# Sequence variants of a minibinder against a nucleotidyltransferase domain-containing protein

The target was a nucleotidyltransferase domain-containing protein from Hyphomicrobiales.

Target sequence: MSASKASTADLYAPPDDVAVNQAIEEYARAVREVYGPRVKGVYLFGSRARGDHTPASDADIAVVLDDGNWRNWTEIKRLTDIAYDLLVETGADVEAWPVRVSEWKDPACHQNPDLVRRMQRDQRPVGSQDG

Starting binder sequence: MDDFDIYEFLFFQIIGYFDKYPEYAKENKNPKKIKRVIHIIREKILKLREMIRNIDDDEIKEILEILFILVEELMNQ

Co-folded model of the target and the binder:
Amino acid sequence: MSASKASTADLYAPPDDVAVNQAIEEYARAVREVYGPRVKGVYLFGSRARGDHTPASDADIAVVLDDGNWRNWTEIKRLTDIAYDLLVETGADVEAWPVRVSEWKDPACHQNPDLVRRMQRDQRPVGSQDG
Amino acid sequence: MDDFDIYEFLFFQIIGYFDKYPEYAKENKNPKKIKRVIHIIREKILKLREMIRNIDDDEIKEILEILFILVEELMNQ
Repeated sequence: MSASKASTADLYAPPDDVAVNQAIEEYARAVREVYGPRVKGVYLFGSRARGDHTPASDADIAVVLDDGNWRNWTEIKRLTDIAYDLLVETGADVEAWPVRVSEWKDPACHQNPDLVRRMQRDQRPVGSQDG
Repeated sequence: MDDFDIYEFLFFQIIGYFDKYPEYAKENKNPKKIKRVIHIIREKILKLREMIRNIDDDEIKEILEILFILVEELMNQ
């Protein structure tokens, strides 16, 4: 039974893995459009990068940005606005984490070093390739 | 304390979604998308409530409870 869906199930059902992967690529593209050359890398990490996710798992994205005029609120707001638009358009739940490039290079400088180390251990590059 | 950035990030993400929701809901472009958005906001609130259960910050807990009540009302429309 491939096509029979109740309308309630459709309202809450997460997208399938193909749709989530397409959304992740679109997220990376949108981030690069907003930030331009400040983007030093966009990486999938967490359960979807490791392949041990469930259909309901969010997609964890590290957005590595040039240190520049960094303000936590500004960067979180911008990344969240992009994620909200994507959620509306695709149903995919992207959780994007801004990381200063200096802290990516030296996780001990980050307020949560273990998080950055997990990002790096899991990481899979997404979106346009620069290297 | 060592989870400070994580729960702060999630709290601000929830606030950001609520900031955008009223304009989206007024336009009412797609009921299916609206319900999906509400569901995700609810799940993020529940995740954060569990994360901060042992953090001594009554103000963030109070705000989160108010947001949860609002989300529950939106789910029941």

All structures and binding outcomes described here were predicted by computation, and none was measured in an assay.

## 1. p.Asp5Glu, p.Phe9Tyr and p.Tyr17Arg

Binder loop residue Asp5 grazed target Gln111 and Asn112. In binder helix 1, Phe9 packed against target Ile76, Ala96, Trp97 and Pro98, and Tyr17 against target Thr80, Tyr84 and Leu87.

The variant ranked level with the parent sequence, which was retained. Glu5 hydrogen-bonded to target Gln111 and Arg17 formed a salt bridge with target Asp93, while Tyr9 kept only target Ile76 and Trp97. Polar gains may have offset lost packing.

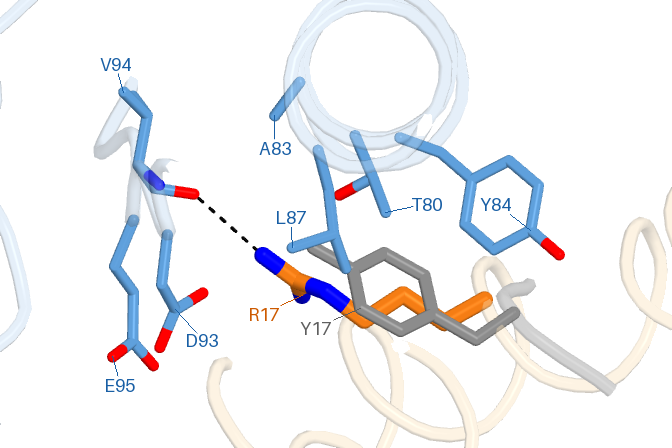
The p.Tyr17Arg change near target Thr80, Tyr84 and Asp93, with the old side chain gray, the new one orange and target residues blue. Each close-up shows one of several predicted models, with close polar atoms joined by dashes; a bond that most other predictions lack is treated as absent in the text.

## 2. p.Leu10Arg, p.Arg36Thr and p.Val37Trp

Binder Leu10, in helix 1, scarcely reached target Glu95. In helix 2, Arg36 hydrogen-bonded to the target backbone at Tyr12 and Gly91 and lay against Pro14, while binder Val37 contacted target Tyr84, Leu87 and Val88.

Computed binding went down sharply. Arg10 paired with target Glu95, but Thr36 reached only the target Leu11 backbone, and Trp37 only target Tyr84. Poorer anchoring of helix 2 probably outweighed the new salt bridge.

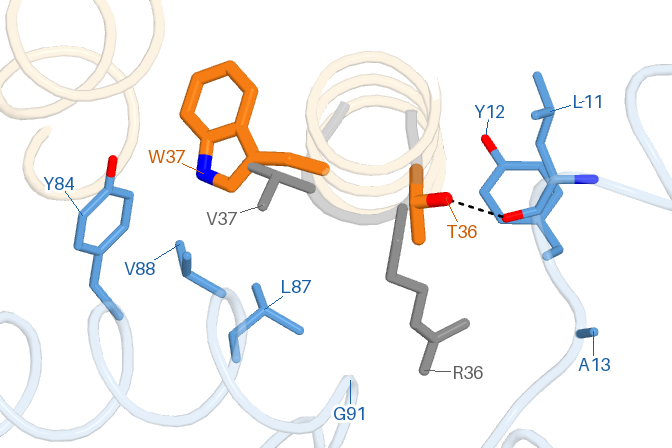
The p.Arg36Thr and p.Val37Trp changes beside target Leu11, Tyr12, Tyr84 and Gly91.

## 3. p.Asp5Gln and p.Val37Arg

Binder Asp5 lay at the fringe of target Gln111 and Asn112, and Val37 sat against target Tyr84, Leu87 and Val88.

This variant ranked far lower. Gln5 rested on target Gln111, and Arg37 retained only target Leu87. A long, charged side chain likely suited this hydrophobic patch poorly, although the change was not isolated.

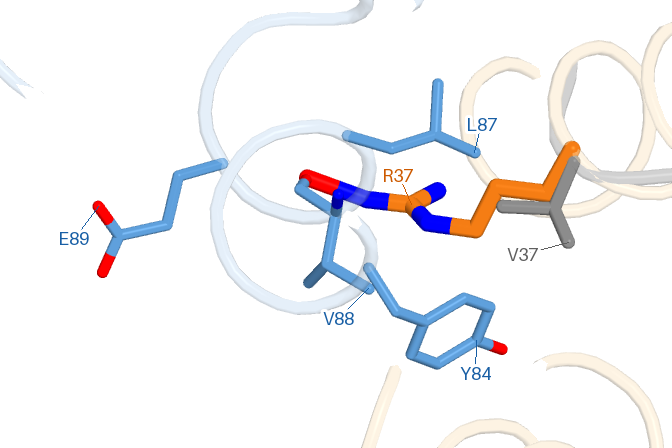
The p.Val37Arg change with target Tyr84, Leu87 and Val88.

## 4. p.Phe12Ala and p.Arg36Tyr

Binder Phe12, in helix 1, contacted target Trp73, and Arg36 engaged the target loops at Tyr12, Pro14 and Gly91.

Computed binding was essentially unchanged, so the parent sequence stayed. Ala12 touched target Trp73 and Ile76. Tyr36 packed against the same loop residues as arginine and kept the hydrogen bond to target Gly91, suggesting that a large polar aromatic could fill a similar role.

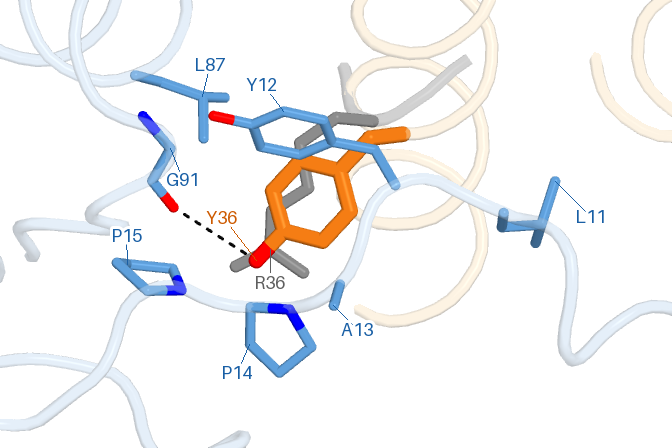
The p.Arg36Tyr change among target Tyr12, Pro14 and Gly91.

## 5. p.Phe9Pro, p.Gln13Asn and p.Lys20Glu

Along binder helix 1, Phe9 covered the patch around target Trp97, and Gln13 touched target Thr80. Lys20 lay against target Asp81 and Tyr84 and formed a salt bridge with Asp85.

The variant came out far behind in the prediction. Asn13 hydrogen-bonded to target Thr80, but Pro9 lost target Ala96 and Pro98, and Glu20 sat close to target Asp81. Charge repulsion and proline's tendency to disrupt helices were both plausible causes.

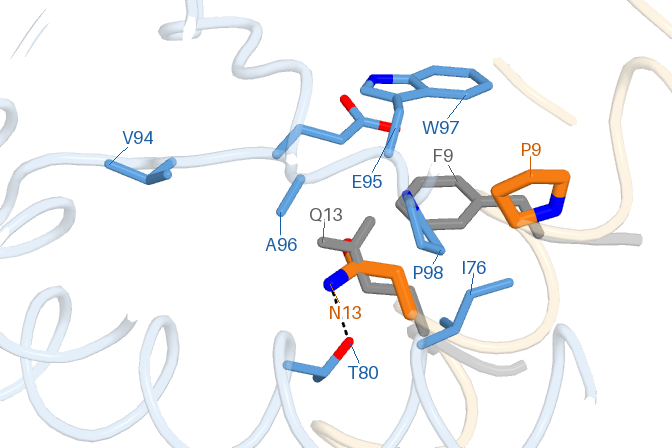
The p.Phe9Pro and p.Gln13Asn changes near target Ile76, Thr80 and Trp97.

## 6. p.Arg36Asn, p.Ile40Met and p.Lys44His

In binder helix 2, Arg36 held the target loops, Ile40 contacted target Leu87 and Asp93, and Lys44 formed salt bridges with target Asp93 and Glu95.

Together, the changes were expected to reduce affinity greatly. Asn36 merely brushed target Leu11 and Tyr12, Met40 kept isoleucine's partners, and His44 replaced the salt bridges with hydrogen bonds and packing. Shorter reach and lost positive charge probably contributed.

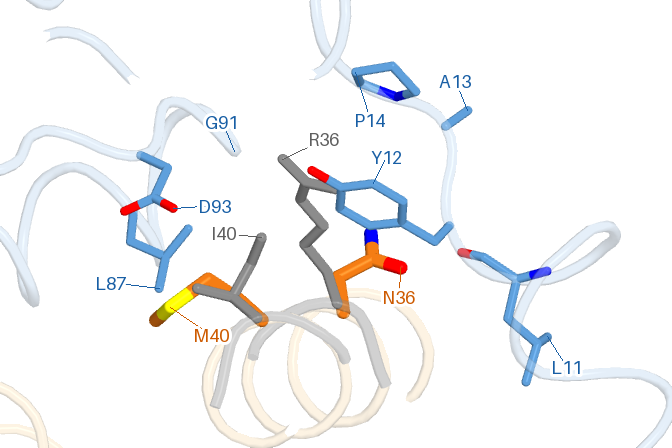
The p.Arg36Asn and p.Ile40Met changes with target Tyr12, Leu87, Gly91 and Asp93.

## 7. p.Phe9Pro, p.Tyr24Phe and p.Arg36Val

Binder Phe9 lay on the target Trp97 patch, Tyr24 in helix 1 touched target Val88, and Arg36 bonded to the target backbone at Tyr12 and Gly91.

The variant ranked lower. Phe24 added target Tyr84, but Pro9 kept only target Ile76 and Trp97, and Val36 only target Tyr12. The smaller residues apparently gave up more than Phe24 supplied.

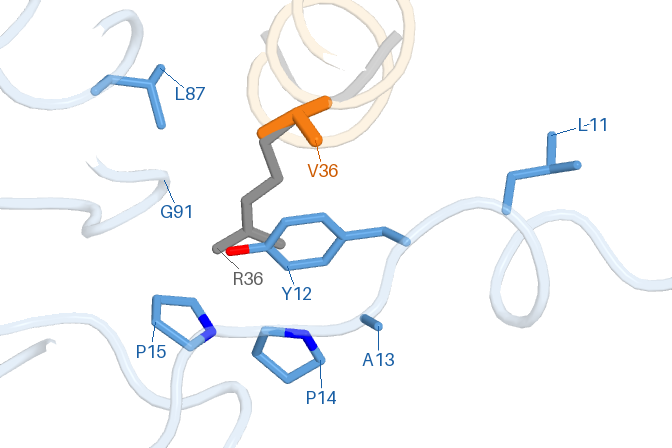
The p.Arg36Val change beside target Tyr12, Pro14 and Gly91.

## 8. p.Gln13Met and p.Lys20Arg

Binder Gln13 rested on target Thr80, while Lys20 touched target Asp81 and Tyr84 and paired with Asp85.

Computed binding went up, and this variant became the parent sequence. Met13 packed against target Glu95. Arg20 formed salt bridges with both target Asp81 and Asp85 and hydrogen-bonded to the Asp81 backbone. Its broad guanidinium group may have spanned these acids better than lysine, although Met13 could also have contributed.

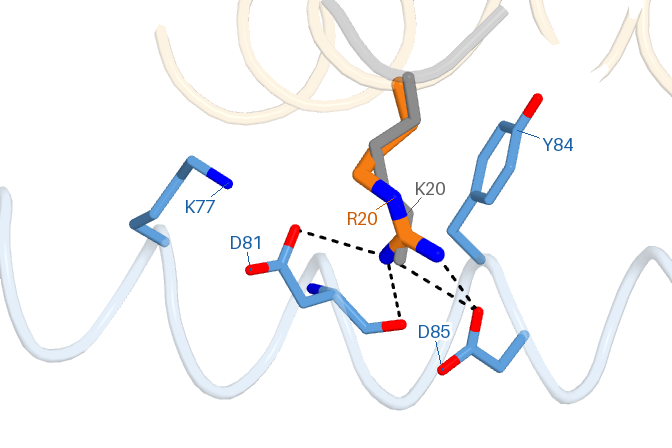
The p.Lys20Arg change facing target Asp81, Tyr84 and Asp85.

## 9. p.Asp3Asn and p.Arg20Thr

Binder loop residue Asp3 paired with target Arg100, touched Gln111 and lay near the like-charged Glu103. Binder Arg20 bridged target Asp81 and Asp85.

The prediction put this variant behind the parent sequence. Asn3 retained only target Gln111, and Thr20 only target Tyr84. The loss of salt bridges at both sites was the likely cause.

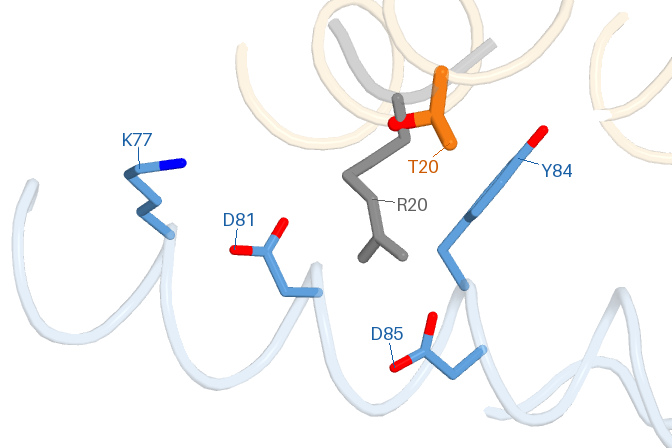
The p.Arg20Thr change with target Asp81, Tyr84 and Asp85.

## 10. p.Phe4Trp, p.Leu10Lys and p.Lys35Met

Binder loop residue Phe4 contacted target Asn72 and Ile76, Leu10 lay on target Trp97, and Lys35 in helix 2 touched target Tyr12.

The variant ranked higher, and all three changes were carried forward. Lys10 kept target Trp97 and added a salt bridge to Glu95, Met35 contacted target Leu11 and Tyr12, and Trp4 made no lasting contact. Lysine's aliphatic stem and charged tip may have suited its aromatic and acidic neighbours, although binder Lys47 lost its own salt bridges and no change was isolated.

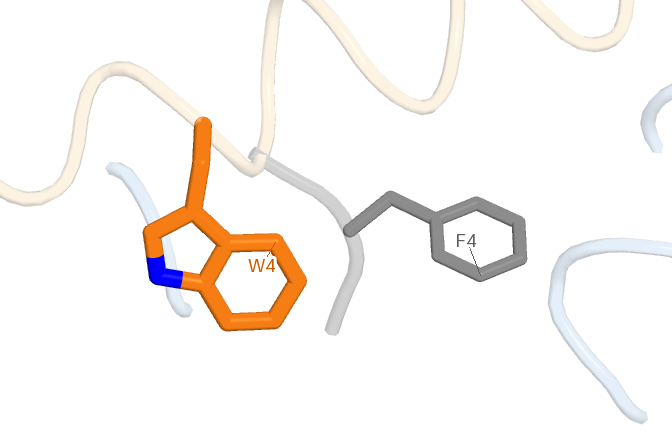
The p.Phe4Trp change, with the old binder laid onto the new pose and no target residue near enough to draw.

## 11. p.Tyr21Trp, p.Asn28Trp and p.Ile40Met

Binder Tyr21, in helix 1, and loop residue Asn28 only grazed target Tyr84 and Val88, respectively. Binder Ile40 sat against target Leu87 and Asp93.

Computed binding fell steeply. Neither tryptophan engaged the target firmly, and Met40 lost target Leu87. Unproductive bulk and poorer packing may have contributed, but the contacts did not explain so large a drop.

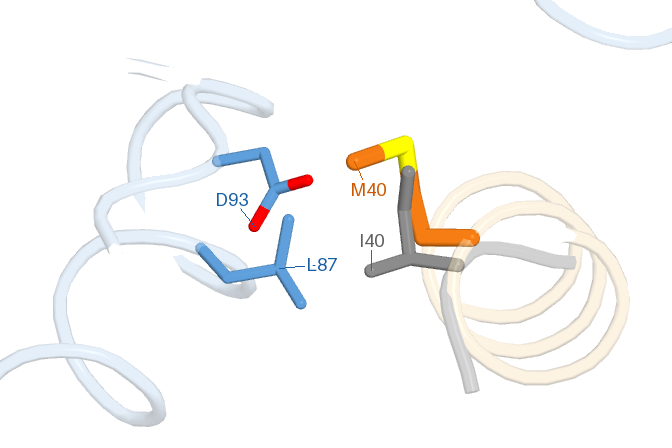
The p.Ile40Met change next to target Leu87 and Asp93.

## 12. p.Asp2Asn, p.Phe9Ala and p.Ile40Leu

Binder loop residue Asp2 had no stable target partner. Phe9 contacted target Asn72, Ile76, Trp97 and Pro98, and Ile40 met target Leu87 and Asp93.

These changes were expected to reduce affinity. Asn2 brushed target Gln111 and Leu40 kept isoleucine's partners, while Ala9 reached only target Trp97. Removing the aromatic ring probably left that surface underfilled.

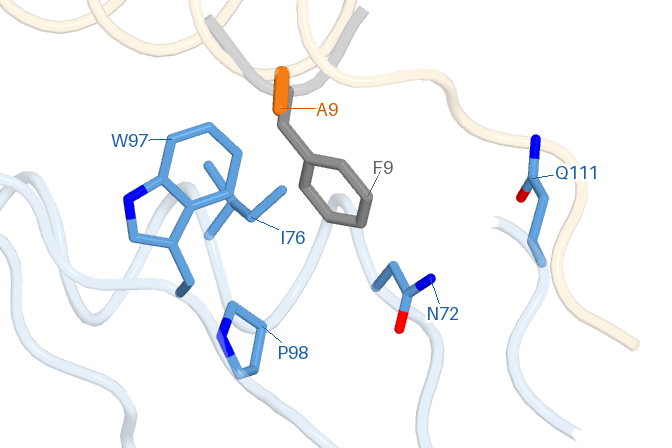
The p.Phe9Ala change amid target Asn72, Ile76, Trp97 and Pro98.

## 13. p.Gly16Ala and p.Arg42Tyr

Binder Gly16, in helix 1, hardly reached target Thr80, and Arg42, in helix 2, made no persistent target contact.

The variant came out ahead in the prediction and became the parent sequence. Ala16 nestled against target Trp73, Lys77 and Thr80, whereas Tyr42 found no steady partner. The added methyl group plausibly filled a gap and stabilized the helix, though an indirect effect of Tyr42 remained possible.

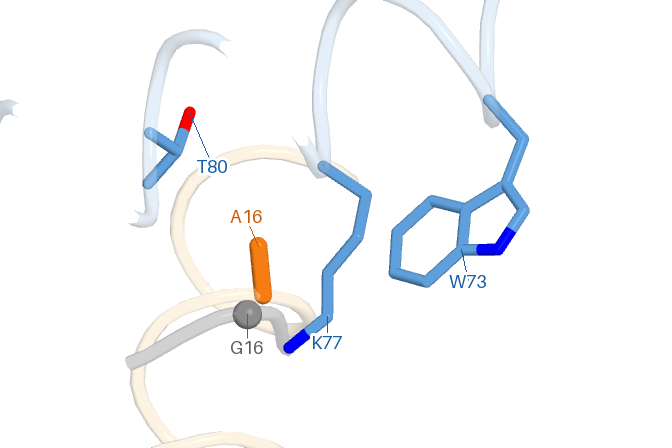
The p.Gly16Ala change facing target Trp73, Lys77 and Thr80.

## 14. p.Asp5Ser and p.Ala16Lys

Binder Asp5 now hydrogen-bonded to target Gln111, and Ala16 sat against target Trp73, Lys77 and Thr80.

This variant ranked lower. Ser5 lost the hydrogen bond. Lys16 paired with target Asp81 but left Trp73 and Lys77, and binder Asp19 lost its salt bridge to target Lys77. Lysine may have been too long for this close approach between helices.

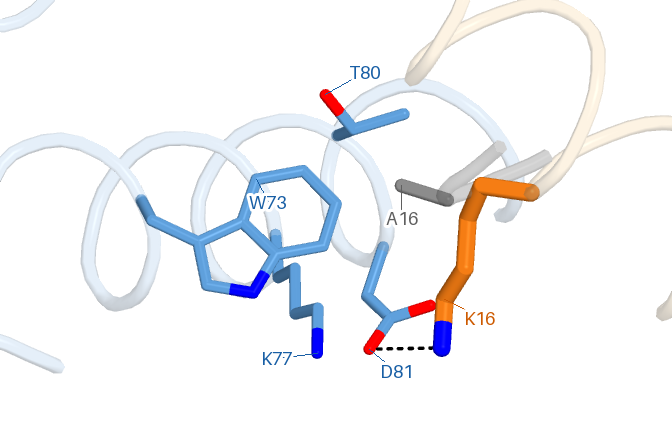
The p.Ala16Lys change with target Trp73, Lys77, Thr80 and Asp81.

## 15. p.Asp19Met, p.His39Glu and p.Ile40Leu

Binder Asp19, in helix 1, formed a salt bridge with target Lys77. In helix 2, His39 lacked a steady partner and Ile40 contacted target Leu87 and Asp93.

Computed binding went down. Met19 lay against target Trp73 and Lys77, Glu39 skimmed target Asp10 and Leu11, and Leu40 kept the existing contacts. The lost charge pair and an acid placed near target Asp10 were possible causes.

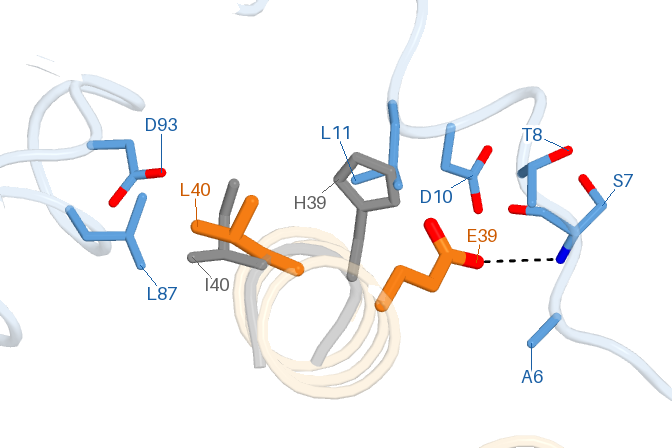
The p.Ile40Leu and p.His39Glu changes near target Asp10, Leu11, Leu87 and Asp93.

## 16. p.Asp2Ile, p.Met13Phe and p.Arg20Trp

Binder Asp2 now hydrogen-bonded to target Asn72, Met13 contacted target Ile76, Glu95 and Trp97, and Arg20 bridged target Asp81 and Asp85.

The variant fell behind in the prediction. Ile2 disengaged, and Phe13 exchanged target Trp97 for Ala96. Trp20 reached target Val88 and hydrogen-bonded to Asp85, which probably could not replace arginine's salt bridges.

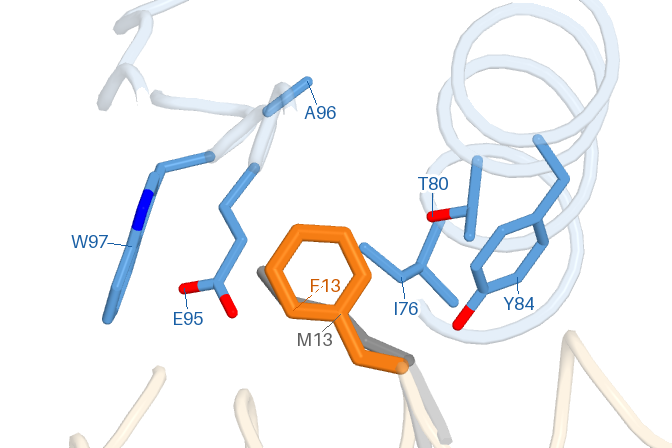
The p.Met13Phe change among target Ile76, Glu95, Ala96 and Trp97.

## 17. p.Phe12Ala and p.Ile40Leu

Binder Phe12 rested on target Trp73, and Ile40 on target Leu87 and Asp93.

The variant ranked lower, although Ala12 touched target Trp73 and Ile76 and Leu40 kept its partners. Elsewhere, binder Asp5 lost target Gln111 and Ala16 lost target Trp73. Because p.Phe12Ala had appeared in the neutral variant 4, isoleucine's shape may have mattered more, but the backgrounds differed.

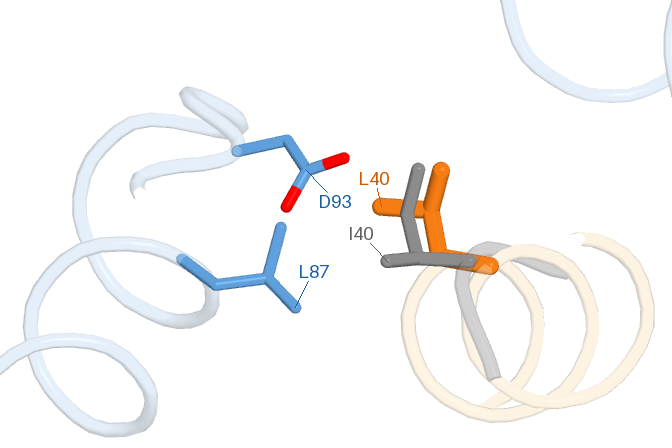
The p.Ile40Leu change beside target Leu87 and Asp93.

## Final design and target preferences

Variant 13 was the best overall and ranked far higher than the starting design. It carried p.Phe4Trp, p.Leu10Lys, p.Gln13Met, p.Gly16Ala, p.Lys20Arg, p.Lys35Met and p.Arg42Tyr, and its interface was predicted with confidence.

Final binder sequence: MDDWDIYEFKFFMIIAYFDRYPEYAKENKNPKKIMRVIHIIYEKILKLREMIRNIDDDEIKEILEILFILVEELMNQ

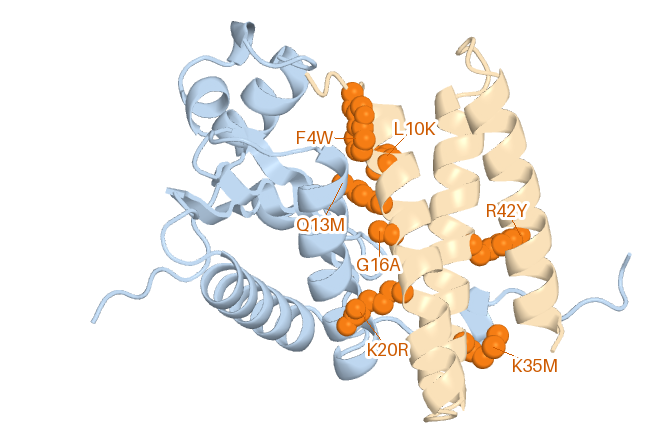
The final complex, with the target pale blue, the binder pale orange and side chains that differ from the start as orange spheres.

Because changes always came in groups, preferences at single positions remained inferences. On binder helix 1, the predictions favored an aromatic residue at position 9 and methionine at 13 against target Ile76 and Trp97, and a small alanine at 16 against target Trp73, Lys77 and Thr80. On helix 2, they favored β-branched hydrophobic residues, Val37 and Ile40, over target Leu87, and arginine or tyrosine at 36 to reach the target Gly91 backbone.

Around this packing, they favored complementary charges: binder Lys10 and Lys44 at the target strand bearing Asp93 and Glu95, Arg20 at target Asp81 and Asp85, and Asp19 at target Lys77. The predictions argued against proline or alanine at binder position 9, lysine at 16, acidic or neutral residues at 20, short side chains at 36, bulky ones at 37, and even leucine or methionine at 40.